Biochemist: Which surface does this 68-residue minibinder cover on bacterial large ribosomal subunit protein uL24?

The target is: MSIENSFKTRLRKGDEVIVLTGKNKGTTGKIEKIHTKTHKVTVNGVNLVKKHQKPNVAHPDGGIIDMPMPLHISNVAYLDPKSKKQSKIAYKISENGKDRIAKKSGERIGDN

The starting binder is: SEHEARDNRIAEAMLDRFADAFTRFVRRNGLDPDDDAIFDRYLRAEDRFTRNVIFPWLRRRRAARAAQ

Predicted structure:
Amino acid sequence: MSIENSFKTRLRKGDEVIVLTGKNKGTTGKIEKIHTKTHKVTVNGVNLVKKHQKPNVAHPDGGIIDMPMPLHISNVAYLDPKSKKQSKIAYKISENGKDRIAKKSGERIGDN
Amino acid sequence: SEHEARDNRIAEAMLDRFADAFTRFVRRNGLDPDDDAIFDRYLRAEDRFTRNVIFPWLRRRRAARAAQ
């Protein structure tokens, strides 16, 4: 298994995922960004650190904000909304379409 | 069917090989793989590969089985 090919991931921005290991184990959130070069993902509401933010357009008052830090992609899994359990993603490919399927339930995974 | 499942596994392998090729393209051209625009470009290219290569191949596979 080559770990250098980061475009092989079947996870996409907006997918709901669950953290499998570490201090954030069991937490869930949507993927905000996929870091292809480092094989990591940023997940909303997960792996938060405190950062002192100076006032700017997006945060006019500044202050202390929570920032999600990247997690290695091997430490997260797609969260099947029907079963509420982690699942691997498979492709279901026919001459009429290509879909991502949660293997656990067989449910189609939406894009974005 | 067992034939459809096998074809699906082969099609998945074709997508994996496409990902390898796109990775080489990104490296050769000095593109940033963490750029959201490059990832979006990958997804669009994968869709084109699926439509132009994988779907025609699957149609030929089905036609060949129907002729038996």

Structural biologist: Its two helices and connecting loop cover the target loop around F7, the stretch from K33 to K37, and the region from Y91 to K98. All structures and binding changes here are computed predictions, not measurements. Each round mutates the best binder so far, the reference.

Biochemist: Binder L15 packs against target Y91, while binder Y42 touches target F7 and hydrogen-bonds to its backbone. Does L15->F/Y42->V make a better or worse binder?

Structural biologist: A far worse one, by prediction. No reliable bound arrangement emerges, so contacts cannot explain why.

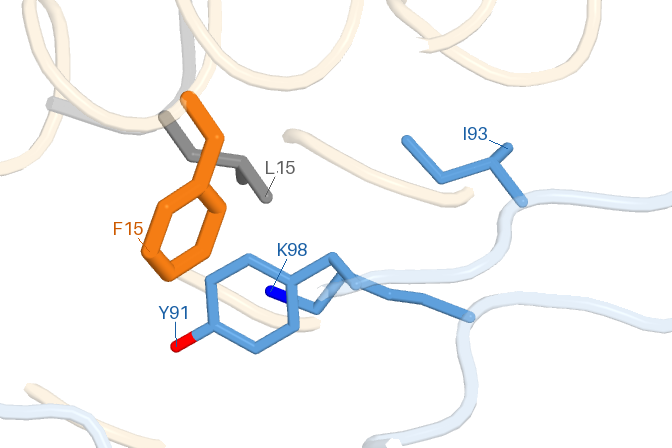
L15->F beside target Y91, I93 and K98, with the old side chain gray, the new one orange and target residues blue. These views use one predicted model apiece and draw its polar contacts as dashes; some don't hold up in repeat predictions, and the text doesn't count them.

Biochemist: Binder E12 pairs with target R10 and hydrogen-bonds to the target Y91 backbone; binder A19 touches target F7 and K8. Does E12->H/A19->V reduce affinity?

Structural biologist: Yes, predicted affinity falls sharply. The valine adds target N5, but the histidine only grazes Y91, and binder N8 loses its hydrogen bonds. The first helix probably loses its polar anchoring.

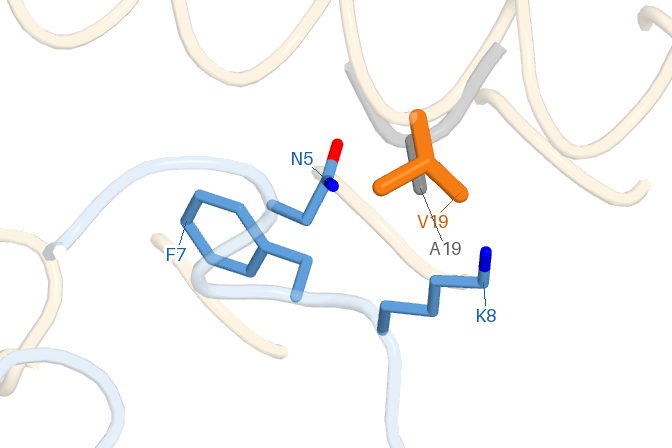
A19->V with target N5, F7 and K8.

Biochemist: Binder P33 rests against target F7, T36 and K37, sharing F7 with binder A19. Does A19->L/P33->Q leave affinity intact?

Structural biologist: No, computed affinity drops steeply, with no dependable placement. Crowding or a looser binder loop is possible, but there are no contacts to judge by.

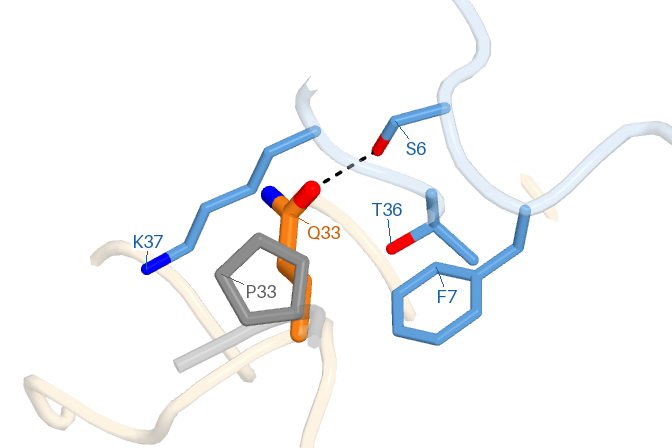
P33->Q with target S6, F7, T36 and K37.

Biochemist: Binder R59 and R62 both touch target E95, the latter through a salt bridge. Is R59->M/R62->E better or worse?

Structural biologist: Predicted binding is worse. Neither replacement keeps a steady contact, plausibly because this acidic spot prefers positive partners.

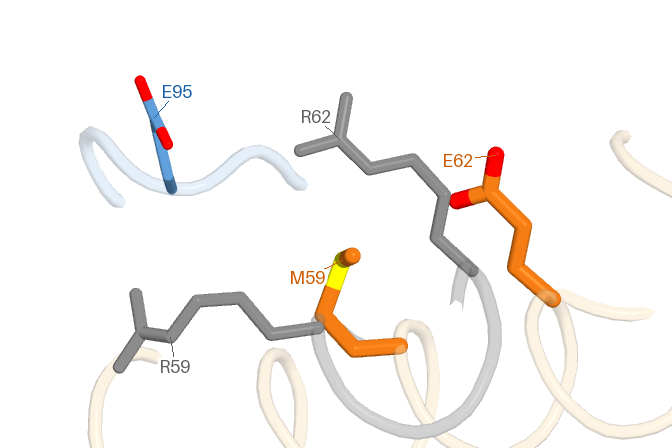
R59->M/R62->E with target E95.

Biochemist: Binder P33 also hydrogen-bonds through its backbone to target T36, and binder T50 touches target K98. Does P33->I/T50->L weaken binding?

Structural biologist: Yes, in the model. The isoleucine reaches more target residues but loses that bond, and the leucine merely brushes target I93 and K98. Loop geometry may matter more than added grease.

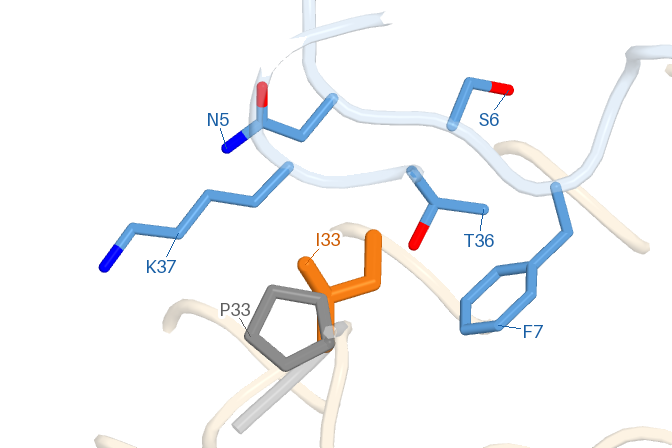
P33->I with target N5, S6, F7, T36 and K37.

Biochemist: Binder Y42 bonds to the target F7 backbone, and binder F55 lies against target S94, E95 and G97. Does Y42->F/F55->I preserve affinity?

Structural biologist: Predicted affinity actually increases, and this becomes the reference. Binder F42 still meets target F7 without the hydrogen bond, the isoleucine touches target E95, and binder L15 gains target I93 and K98. The hydroxyl seems dispensable, though either mutation could supply the gain.

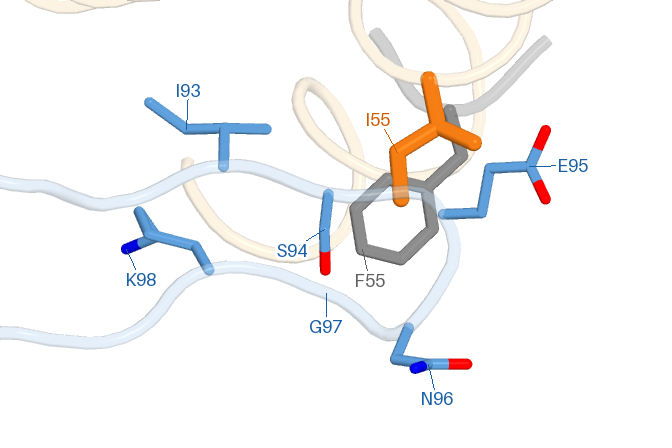
F55->I with target I93 through K98.

Biochemist: Binder D20 forms a salt bridge with target K8, and binder P33 still meets target F7, T36 and K37. Does D20->R/P33->L help or hurt?

Structural biologist: It hurts predicted binding badly. The arginine puts positive charge beside K8, the leucine misses K37, and binder F22 and V26 leave target F7. Repulsion probably contributes.

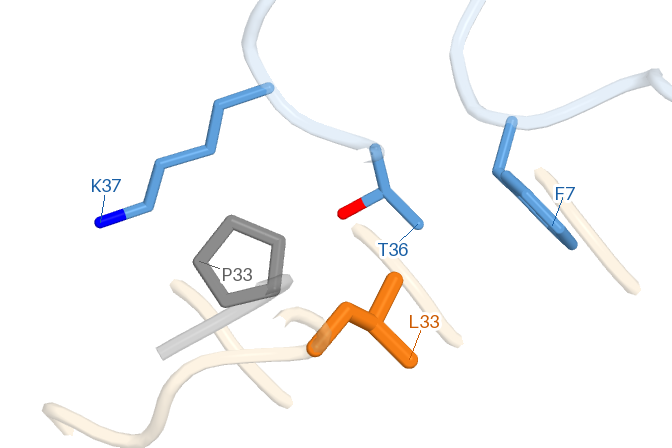
P33->L with target F7, T36 and K37.

Biochemist: Binder F42 and L43 contact target F7 and R12, respectively. Does F42->I/L43->I lower affinity?

Structural biologist: Yes, the modelled loss is large. Binder I43 keeps its partner, but I42 has no stable one, suggesting that a short, branched side chain replaces the ring poorly.

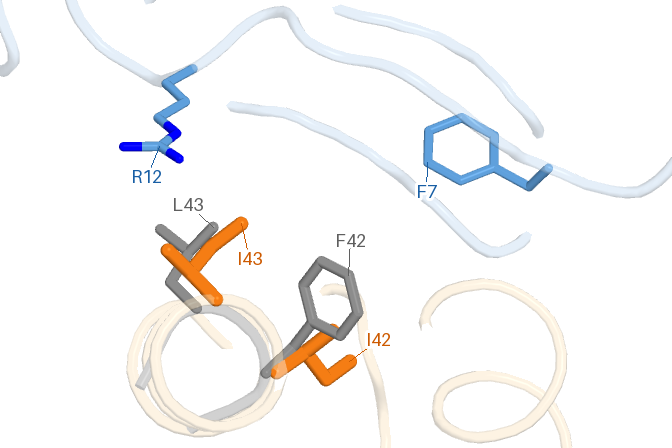
F42->I/L43->I with target F7 and R12.

Biochemist: Binder E12 holds target R10 and Y91, and binder V26 touches target F7. Does affinity survive E12->Y/V26->K?

Structural biologist: No, it is predicted to plunge, and no trustworthy complex emerges. Removing a salt bridge and putting charge beside an aromatic ring are plausible causes, without contacts to confirm either.

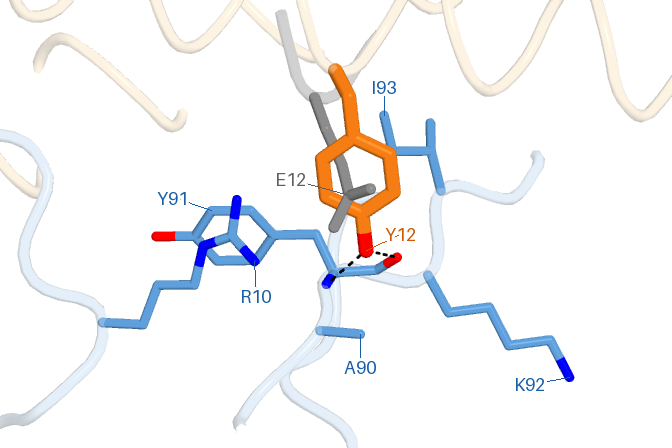
E12->Y with target R10 and A90 through I93.

Biochemist: Binder A19 sits against target F7 and K8, and binder F39 against target F7, T9 and I34. Is A19->F/F39->Y a better or worse binder?

Structural biologist: Far worse, as computed. Binder F19 keeps both partners, while the tyrosine retains only I34. Those contacts hardly explain so large a drop, although every enlargement of A19 so far accompanies one, suggesting limited room.

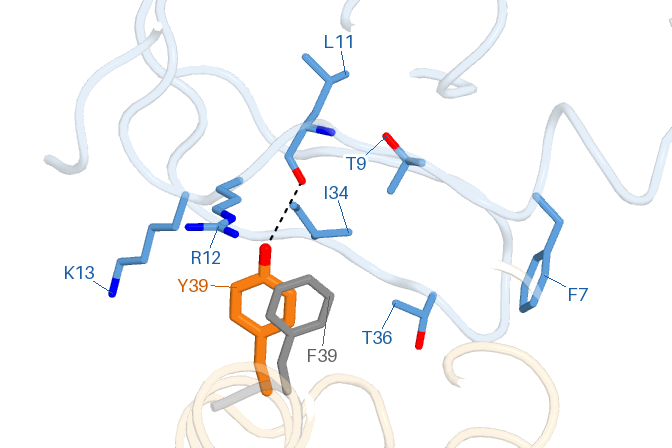
F39->Y with target residues including F7, T9 and I34.

Biochemist: Binder A11 touches target I93, and binder F42 touches target F7. Does A11->Q/F42->L reduce affinity?

Structural biologist: Yes, greatly, in the prediction. Both contacts persist, but binder N8 and E12 lose their bonds to the target backbone. The longer glutamine may push the helix off that strand.

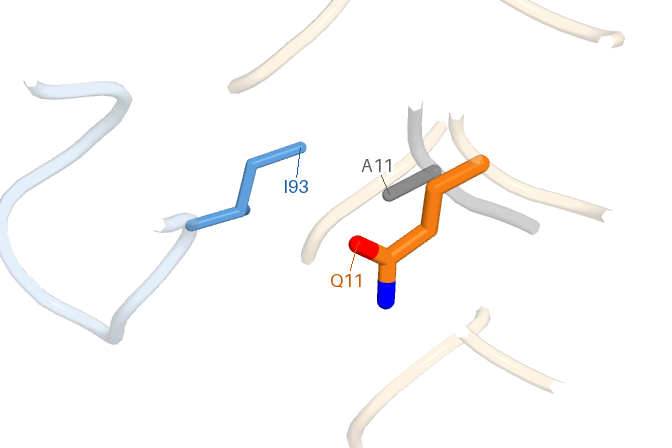
A11->Q with target I93.

Biochemist: Binder F39 contacts target F7, T9 and I34, while binder E46 pairs with target K98. Does F39->M/E46->L leave affinity unchanged?

Structural biologist: No, predicted affinity rises, making this the reference. The methionine keeps only F7, the leucine lies against K98, and binder D16 gains a salt bridge to target R10. Packing along lysine's hydrocarbon stem may compensate for the lost charge pair, but neither mutation is tested alone.

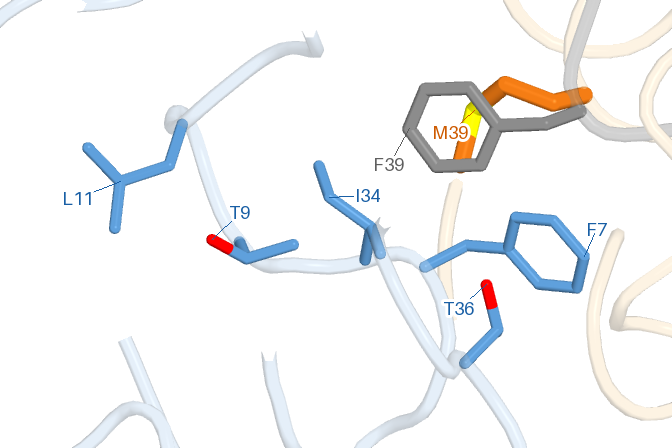
F39->M with target F7, T9, L11, I34 and T36.

Biochemist: Binder N8 hydrogen-bonds to the backbone of target Y91 and I93, and binder F42 meets target F7. Does N8->R/F42->A improve or worsen binding?

Structural biologist: Modelled binding is much worse. The alanine still touches F7, but the arginine finds no lasting partner, and binder A11 and E12 lose packing. Asparagine's amide probably holds the helix against the strand.

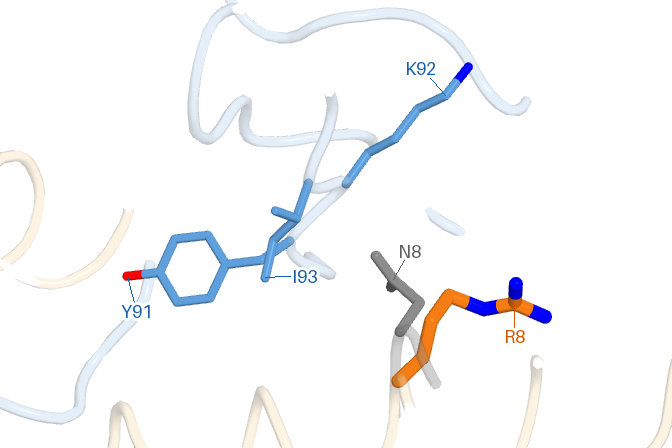
N8->R with target Y91, K92 and I93.

Biochemist: Binder N8 makes those same bonds, and binder I55 now touches target I93 and E95. Does N8->L/I55->N cost affinity?

Structural biologist: Yes, a large loss is predicted. Binder N55 bonds to the target S94 backbone, but L8 has no steady contact, and binder A11 and E12 again lose contacts. That also fits an anchoring role for N8.

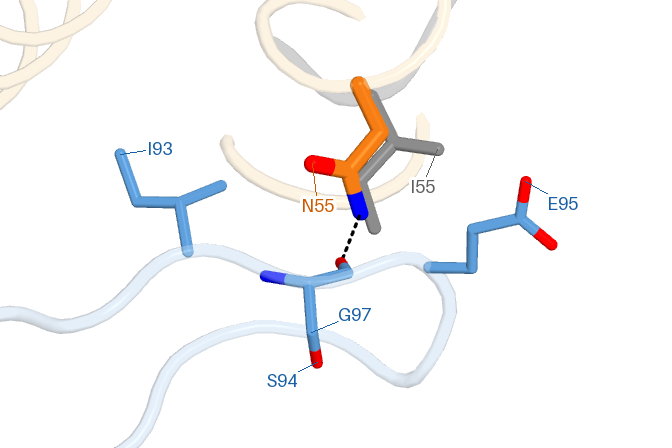
I55->N with target I93, S94, E95 and G97.

Biochemist: Binder D20 pairs with target K8, and binder F42 rests on target F7. Is affinity intact after D20->E/F42->W?

Structural biologist: No, computed affinity drops. Both interactions remain, but binder I38 loses target F7 and binder L15 loses target K98. The larger side chains may shift the fit.

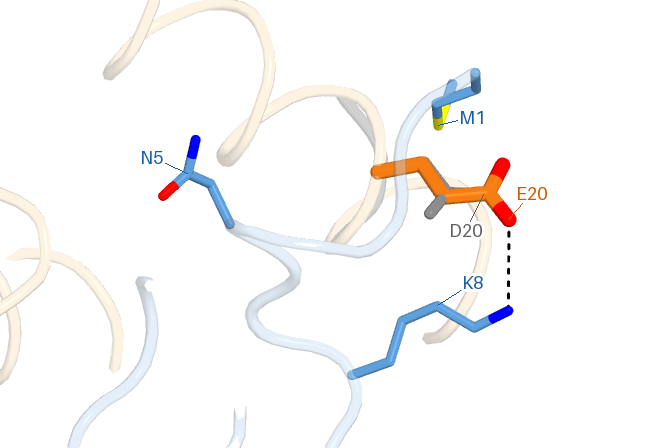
D20->E with target M1, N5 and K8.

Biochemist: Binder L15 contacts target Y91 and K98, and binder M39 contacts target F7. Is L15->F/M39->L better or worse?

Structural biologist: Far worse in predicted binding. Both keep their partners and the phenylalanine adds target I93, yet binder N8 loses its hydrogen bonds and A11 its packing. The ring may wedge the helix away from the strand.

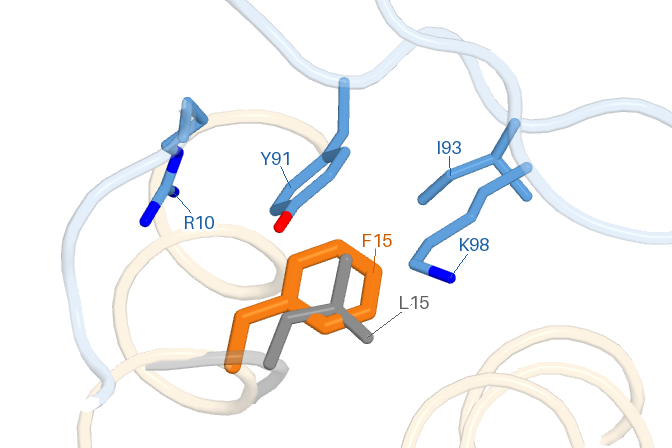
L15->F with target R10, Y91, I93 and K98.

Biochemist: Which design is best overall?

Structural biologist: The one carrying F39->M/Y42->F/E46->L/F55->I, predicted to bind far better than the start, with a confidently modelled interface.

Its sequence is: SEHEARDNRIAEAMLDRFADAFTRFVRRNGLDPDDDAIMDRFLRALDRFTRNVIIPWLRRRRAARAAQ

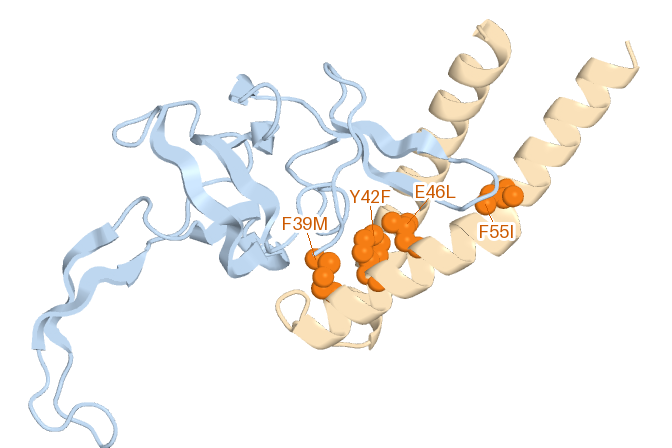
The whole final complex, with the target pale blue, the binder pale orange and side chains that differ from the start as orange spheres.

Biochemist: What does this target want from a binder?

Structural biologist: The predictions favor a hydrophobic cradle for target F7, built from binder A19, F22, V26, P33, I38, M39 and F42. They favor keeping 19 small, proline at 33, flexible methionine at 39 and phenylalanine at 42.

Along target Y91 and I93, they favor binder N8 and E12 bonding to the backbone, with small A11 and medium-sized L15 alongside. Aliphatic side chains at binder 46 and 55 suit the nearby surface. Around the edges, charges should be complementary: binder E12 and D16 for target R10, binder D20, D36 and D47 for target K8, K33 and K98, respectively, and binder R59 and R62 for target E95.

They disfavor extra bulk at binder 11, 15 and 19, replacing the polar anchors or loop proline, and placing like charges together. Because every mutation comes paired with another, each single-position preference remains an inference.